# Side-chain chemistry at a nanobody interface with a phage portal protein

A helix that exposes phenylalanine and methionine among charged residues poses a double problem: a binder must cover the nonpolar surface while leaving the nearby charges either solvated or paired. The phage portal protein from Flavobacteriales presents such a site, and the binder studied here is a nanobody (VHH).

Target sequence, possibly a single domain of the protein: MGLFNFFRKKAKASDDDTDNFMARMEAMVAQIREAEGTHDDELPNHQGEYGFSTDNPILLTSVSESRKYLDKLIYIKPGSSQYRWERTGAVRSNIVSTPIDQYNLLDADFNVVTTIYIWPYNKVNSKKVPEGFGLMDVD

Starting nanobody: EVQLVESGGGLVQPGRSLTLSCAASGFTFSSYALGWYRQAPGKQRELVAAILSTVSDYADSVKGRFTISRDNAKNSIYLQMNSLRPEDTALYYCAAGDLTSNPKLYWGQGTQVTVSS

A model of the two together, with the target as the first chain:
Amino acid sequence: MGLFNFFRKKAKASDDDTDNFMARMEAMVAQIREAEGTHDDELPNHQGEYGFSTDNPILLTSVSESRKYLDKLIYIKPGSSQYRWERTGAVRSNIVSTPIDQYNLLDADFNVVTTIYIWPYNKVNSKKVPEGFGLMDVD
Amino acid sequence: EVQLVESGGGLVQPGRSLTLSCAASGFTFSSYALGWYRQAPGKQRELVAAILSTVSDYADSVKGRFTISRDNAKNSIYLQMNSLRPEDTALYYCAAGDLTSNPKLYWGQGTQVTVSS
């Protein structure tokens, strides 16, 4: 076993570098918002139903605003209900170059009822909601 | 498996240019933030340049001299280094950050750049 090879391997890894890189990426999000977040309610050339397709995500200004939005979603039918939600990850879209956020809506038995997609890099929060839903604090 | 292999390092005179390349495999380009780090002897590793979507950012010490770019068809990223200075001497690492639901940073083995003084 070569001593120099051992030192080379030891010098290459640090979890602090992962934290540093991710912090830099978070700082760049504001620049993405300025460069790419220029839409009103829907992406140009969107495909599929609003909010239900990776190619027609809900346009919001941040992850914090996404959580507020999801907390307000209510199904608009007799006996209206508010689903629980969970973020399941970031996924690819065919029409934006960044990942988008995926959320499951859950019923009382914790079954996935539907999946909602959000692009959280827009300059303004979309006023549009997915078909069949409304927002509890309607202004 | 994500793999990153750097190339293009070498010995160059001050004021000259060098292009570093990093070939990547095992990743979907749109799912990763990409960057270059460097580590000089006795110094902490520092981020030199990063690219996320259409946005790039640079360390202040290299702004205007270095340019990061990517080529999706070749699954590669590049660092164009112009007007090289002795203080740019370092081991340069390519890095890829997975920004999906399981964030992780992947590294290449590094390529040495030496600018003779």

Every verdict on binding derives from a predicted score for the interface, and the structures too are computed, not measured. Numbering runs sequentially along each chain rather than following an antibody scheme. Each step modifies the reference, the best design so far, and is compared with it.

## Step 1: T28I, T54N and L105I

Together, T28I, T54N and L105I are expected to hurt, so the starting design remains the reference. In the binder, T28 has no stable partner, T54 grazes target E36 and S97, and L105 in CDR3 rests against target D17, T18 and F21. Altered branching at 105 may spoil that fit, but the variant cannot be placed reliably and no substitution is isolated.

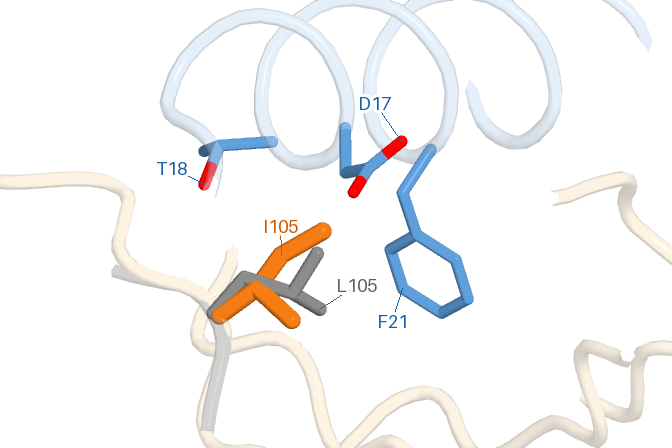
L105I, with the variant overlaid on the earlier pose, shows the old side chain in gray, the new in orange, and target D17, T18 and F21 in blue. Throughout, dashed lines are the polar contacts of just the one model drawn; the discussion ignores those that don't recur across predictions.

## Step 2: T28D, G97F and T100Y

The variant carrying T28D, G97F and T100Y is superior by the score and becomes the reference. The binder shifts its pose. Where G97 only brushes target F21, F97 lies against F21, M22 and M25, an aromatic ring suited to a nonpolar patch.

Neither replaced threonine has a steady contact. Now D28 in CDR1 hydrogen-bonds to the backbone of target A90, while Y100 in CDR3 meets target V63, R87 and D101 and hydrogen-bonds to D101. All three substitutions add contacts, so the gain belongs to the set.

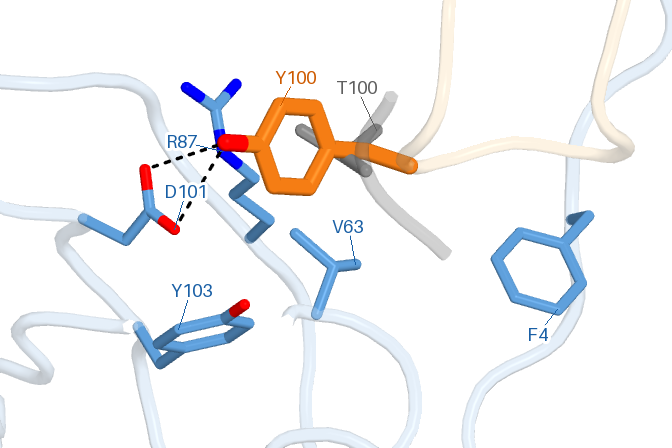
T100Y near target V63, R87 and D101, with the old binder overlaid on the new pose.

## Step 3: Y100S and S101Y

Y100S with S101Y is far inferior by the score and is discarded. The pair moves the tyrosine away from its site on target V63, R87 and D101 to a position with no persistent contact. No dependable pose results, which suggests that a neighbouring ring cannot stand in for the one at 100.

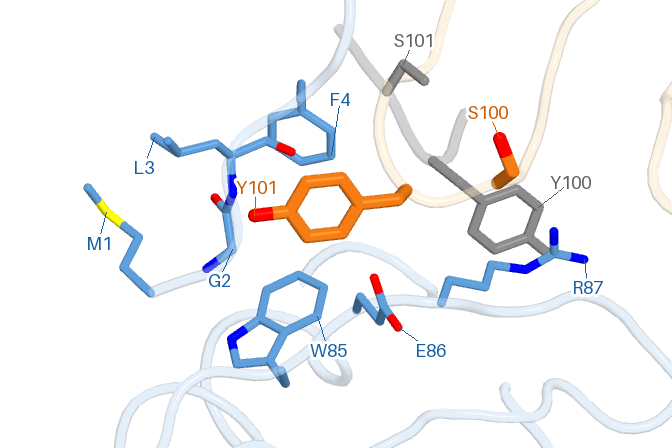
Y100S and S101Y overlaid on the earlier pose, near target F4, W85, E86 and R87.

## Step 4: G35D

G35D in CDR1 is expected to hurt and is not kept. Aspartate makes fuller contact with target F21 than glycine does, but the pose shifts. Framework Y37 loses its packing and backbone hydrogen bond with target D17, and framework L47 loses target F21. A carboxylate against a phenyl ring is probably poor compensation.

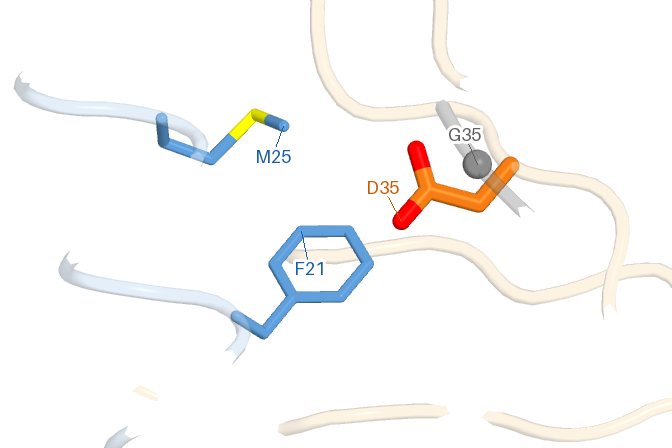
G35D beside target F21 and M25.

## Step 5: L52I

By the score, L52I is far inferior, and leucine stays. This CDR2 residue contacts target M28 and I32, whereas the isoleucine variant has no trustworthy placement. Since the isomers have similar hydrophobicity, the likely difficulty is shape: isoleucine branches closer to the backbone.

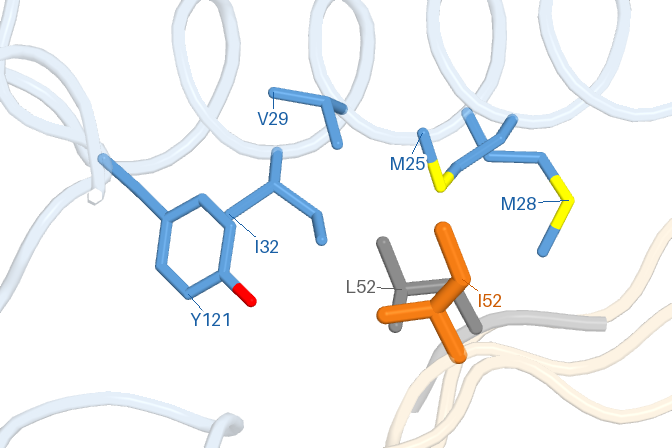
L52I among target M25, M28, V29 and I32.

## Step 6: L34W, Y100W and Y106E

The combination of L34W, Y100W and Y106E is about level with the reference, which is retained. Binder W100 preserves the contacts with target V63, R87 and D101, including the D101 hydrogen bond, and adds a backbone hydrogen bond to target R67. Binder S31, however, loses its bond to target R87.

Binder position 34 still only skims target F21, and 106 remains unengaged. Another large aromatic hydrogen-bond donor appears acceptable at 100, although opposing effects could be cancelling.

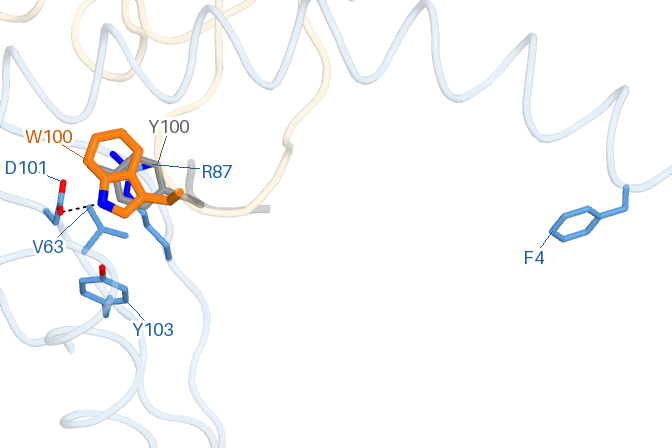
Y100W with target V63, R87, D101 and Y103.

## Step 7: L105N

L105N is expected to hurt greatly and is set aside. Leucine covers target D17, T18 and F21, and with asparagine the binding geometry becomes uncertain. A polar amide presumably cannot replace a hydrocarbon against the phenyl ring. Step 1 hints that shape matters here too, though other substitutions accompany that isoleucine.

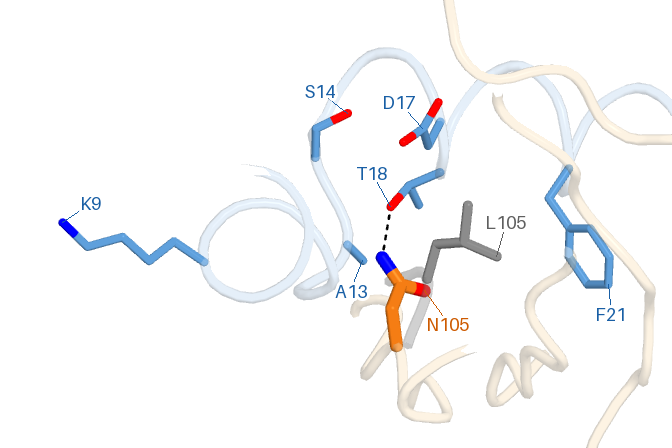
L105N facing target D17, T18 and F21.

## Step 8: S101G

S101G is expected to help, and the reference now includes it. Neither serine nor glycine holds a target contact at this position, but binder A50 gains packing against target F21. The effect seems indirect, perhaps because glycine permits a backbone conformation that seats the binder better.

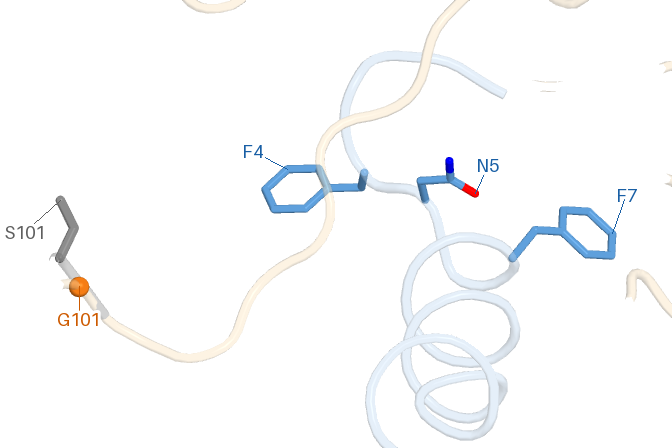
S101G near target F4, N5 and F7.

## Step 9: D28Y

With D28Y, the design is far inferior by the score, so aspartate is retained. In the current reference, binder D28 forms a salt bridge with target R87. Tyrosine trades this for contact with target G89, and the result suggests that charge pairing is worth more here than added surface.

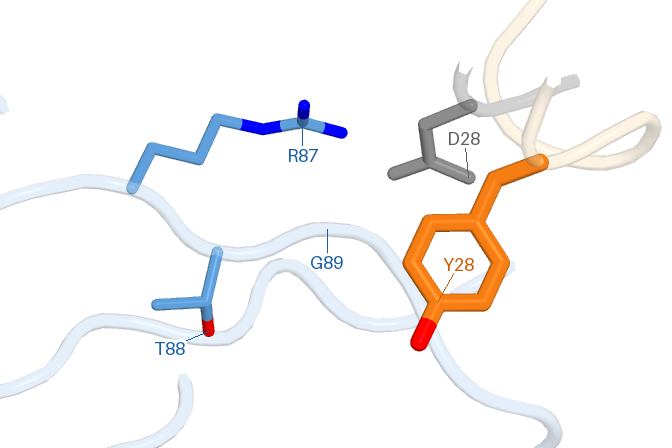
D28Y beside target R87, T88 and G89.

## Step 10: V55L, A59Y and K104S

V55L, A59Y and K104S are jointly expected to hurt, and none is carried forward. Leucine reaches the same target residues as valine: M28, Q31 and I32. Binder position 59 stays marginal to target R24, while 104 exchanges a glancing contact with target T18 for one with K12.

Elsewhere, target M25 loses binder F97 and gains binder L52, and binder Y100 adds a backbone hydrogen bond to target R67. These mixed changes do not clearly explain the decline.

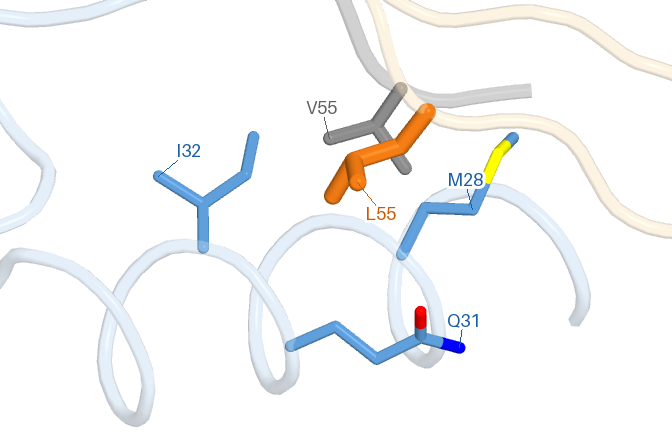
V55L against target M28, Q31 and I32.

## Step 11: L34M and Y100T

The pair L34M and Y100T is far inferior by the score, leaving the reference unchanged. Binder L34 hardly meets target F21, whereas Y100 contacts target V63 and by now hydrogen-bonds to both target R87 and D101. Loss of the tyrosine is the likelier cause, but the pose is unresolved and the pair cannot establish this.

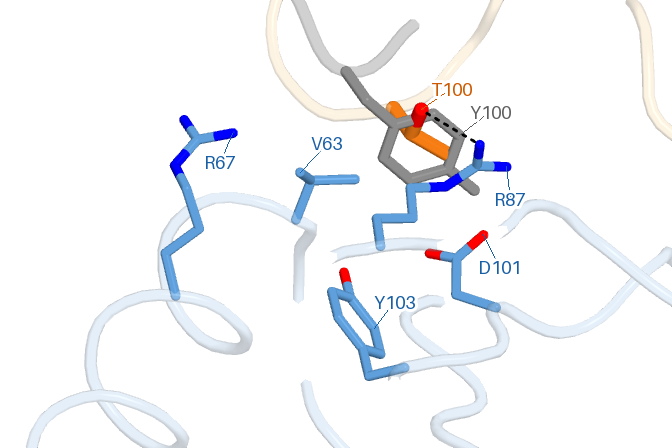
Y100T with target V63, R67, R87 and D101.

## Step 12: Y100T

On its own, Y100T is expected to hurt severely and is rejected. Again no reliable pose emerges, so removing the tyrosine suffices for a large loss without L34M. Threonine retains a hydroxyl but probably lacks the reach and flat surface needed to engage target V63, R87 and D101 together.

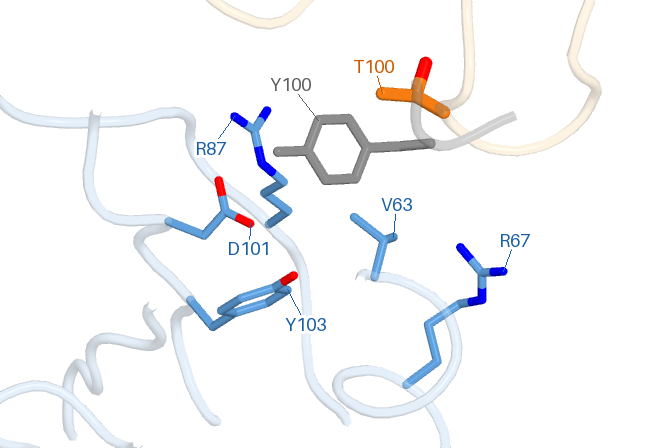
Y100T overlaid on the earlier pose, near target V63, R67, R87 and D101.

## Step 13: V55Y and L99R

Combining V55Y with L99R gives a design superior by the score, and both enter the reference. Binder Y55 keeps valine's contacts with target M28, Q31 and I32 and adds a hydrogen bond to target E36. Binder R99 keeps leucine's contact with target M25 while also touching and hydrogen-bonding to target Y121.

Each new side chain thus preserves packing and extends a polar tip to a further partner, a plausible source of the gain, though their shares are unknown. Binder D28 also picks up target G89 and a hydrogen bond to the A90 backbone, and binder Y100 gains a backbone hydrogen bond to target R67.

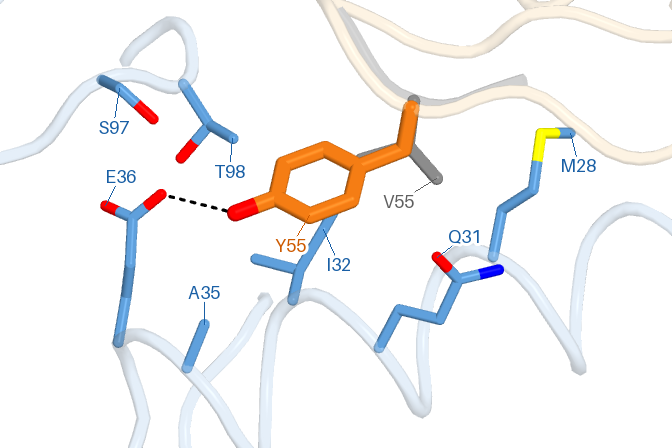
V55Y among target M28, Q31, I32 and E36.

## Step 14: A33M

A33M is inferior by the score, and alanine remains. This CDR1 residue already touches target F21 and M25, and methionine keeps both while adding target R24. The contacts alone do not explain the loss, although crowding or the cost of immobilizing a flexible chain might.

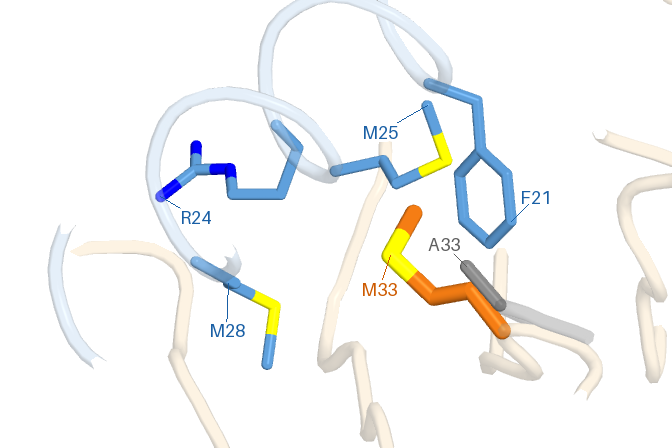
A33M beside target F21, R24, M25 and M28.

## Step 15: L34M, A50M and Y100D

As a group, L34M, A50M and Y100D are expected to hurt greatly and are dropped. Binder D100 forms a salt bridge with target R87 but surrenders tyrosine's contacts with target V63, R67 and D101. Methionine at 50 adds target R24 and M25 to alanine's F21 and M28, while position 34 stays peripheral.

Binder D28, S31 and A33 lose contacts with target G89, R87 and M25, respectively, and binder R99 comes near the like charge of target R87. One salt bridge apparently cannot offset so much disruption, though the methionines may share responsibility.

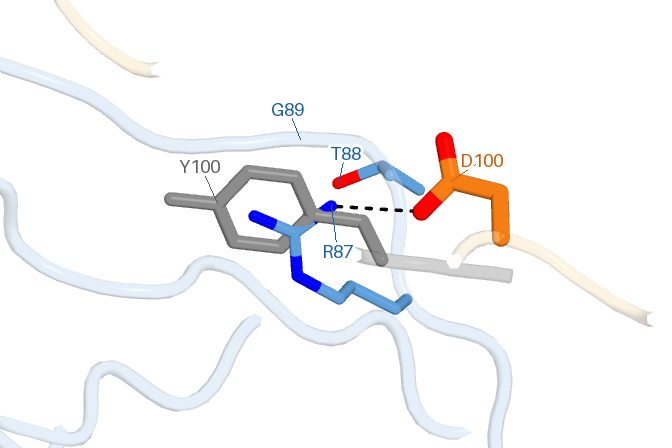
Y100D near target R87, T88 and G89, with the old binder overlaid on the new pose.

## Step 16: G35F

G35F is far inferior by the score, so glycine is kept. Glycine lies at the edge of target F21, and the phenylalanine variant finds no convincing pose. Because charged and aromatic replacements both fare worse, lack of room is a likelier common explanation than polarity.

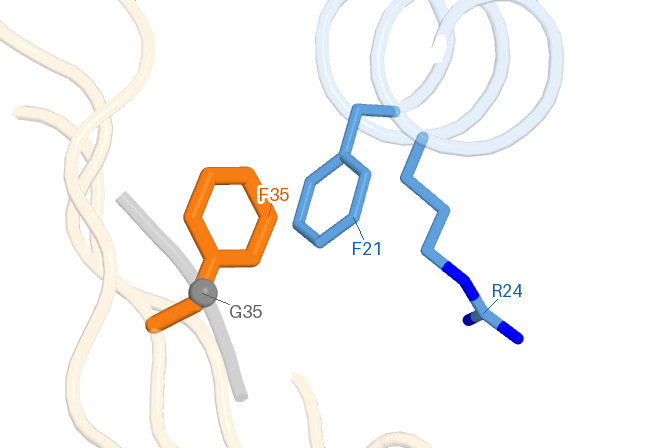
G35F beside target F21 and R24.

## The resulting design

The best design is the reference from step 13, carrying T28D, V55Y, G97F, L99R, T100Y and S101G. It is far superior to the start by the score, and its interface is predicted with moderate confidence.

Final sequence: EVQLVESGGGLVQPGRSLTLSCAASGFDFSSYALGWYRQAPGKQRELVAAILSTYSDYADSVKGRFTISRDNAKNSIYLQMNSLRPEDTALYYCAAFDRYGNPKLYWGQGTQVTVSS

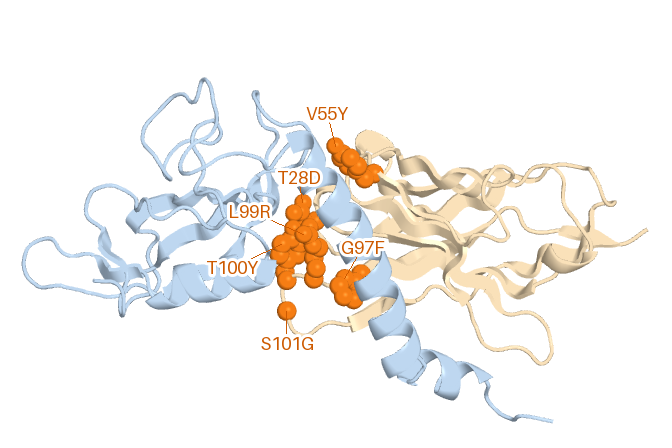
The whole final complex, with the target pale blue, the binder pale orange and the side chains that differ from the start as orange spheres.

## What the target asks of a binder

The predictions favor closely fitted nonpolar cover along the target helix bearing F21, M22, M25, M28 and I32. In the binder, this means leucine at 52 and 105, small residues at 33 and 35, and probably an aromatic ring at 97. Framework Y37 and L47 extend the cover, while binder R45 and D57 pair with target D17 and R24.

Around target R87 and D101, they favor aspartate at binder position 28 and a large, hydrogen-bonding aromatic at 100, followed by glycine. Binder Y55 and R99 are favored as a pair that adds hydrogen bonds while preserving packing.

They disfavor enlarging binder positions 33 or 35, shortening 100, replacing the acid at 28 with tyrosine, or exchanging leucine for isoleucine at 52 or asparagine at 105.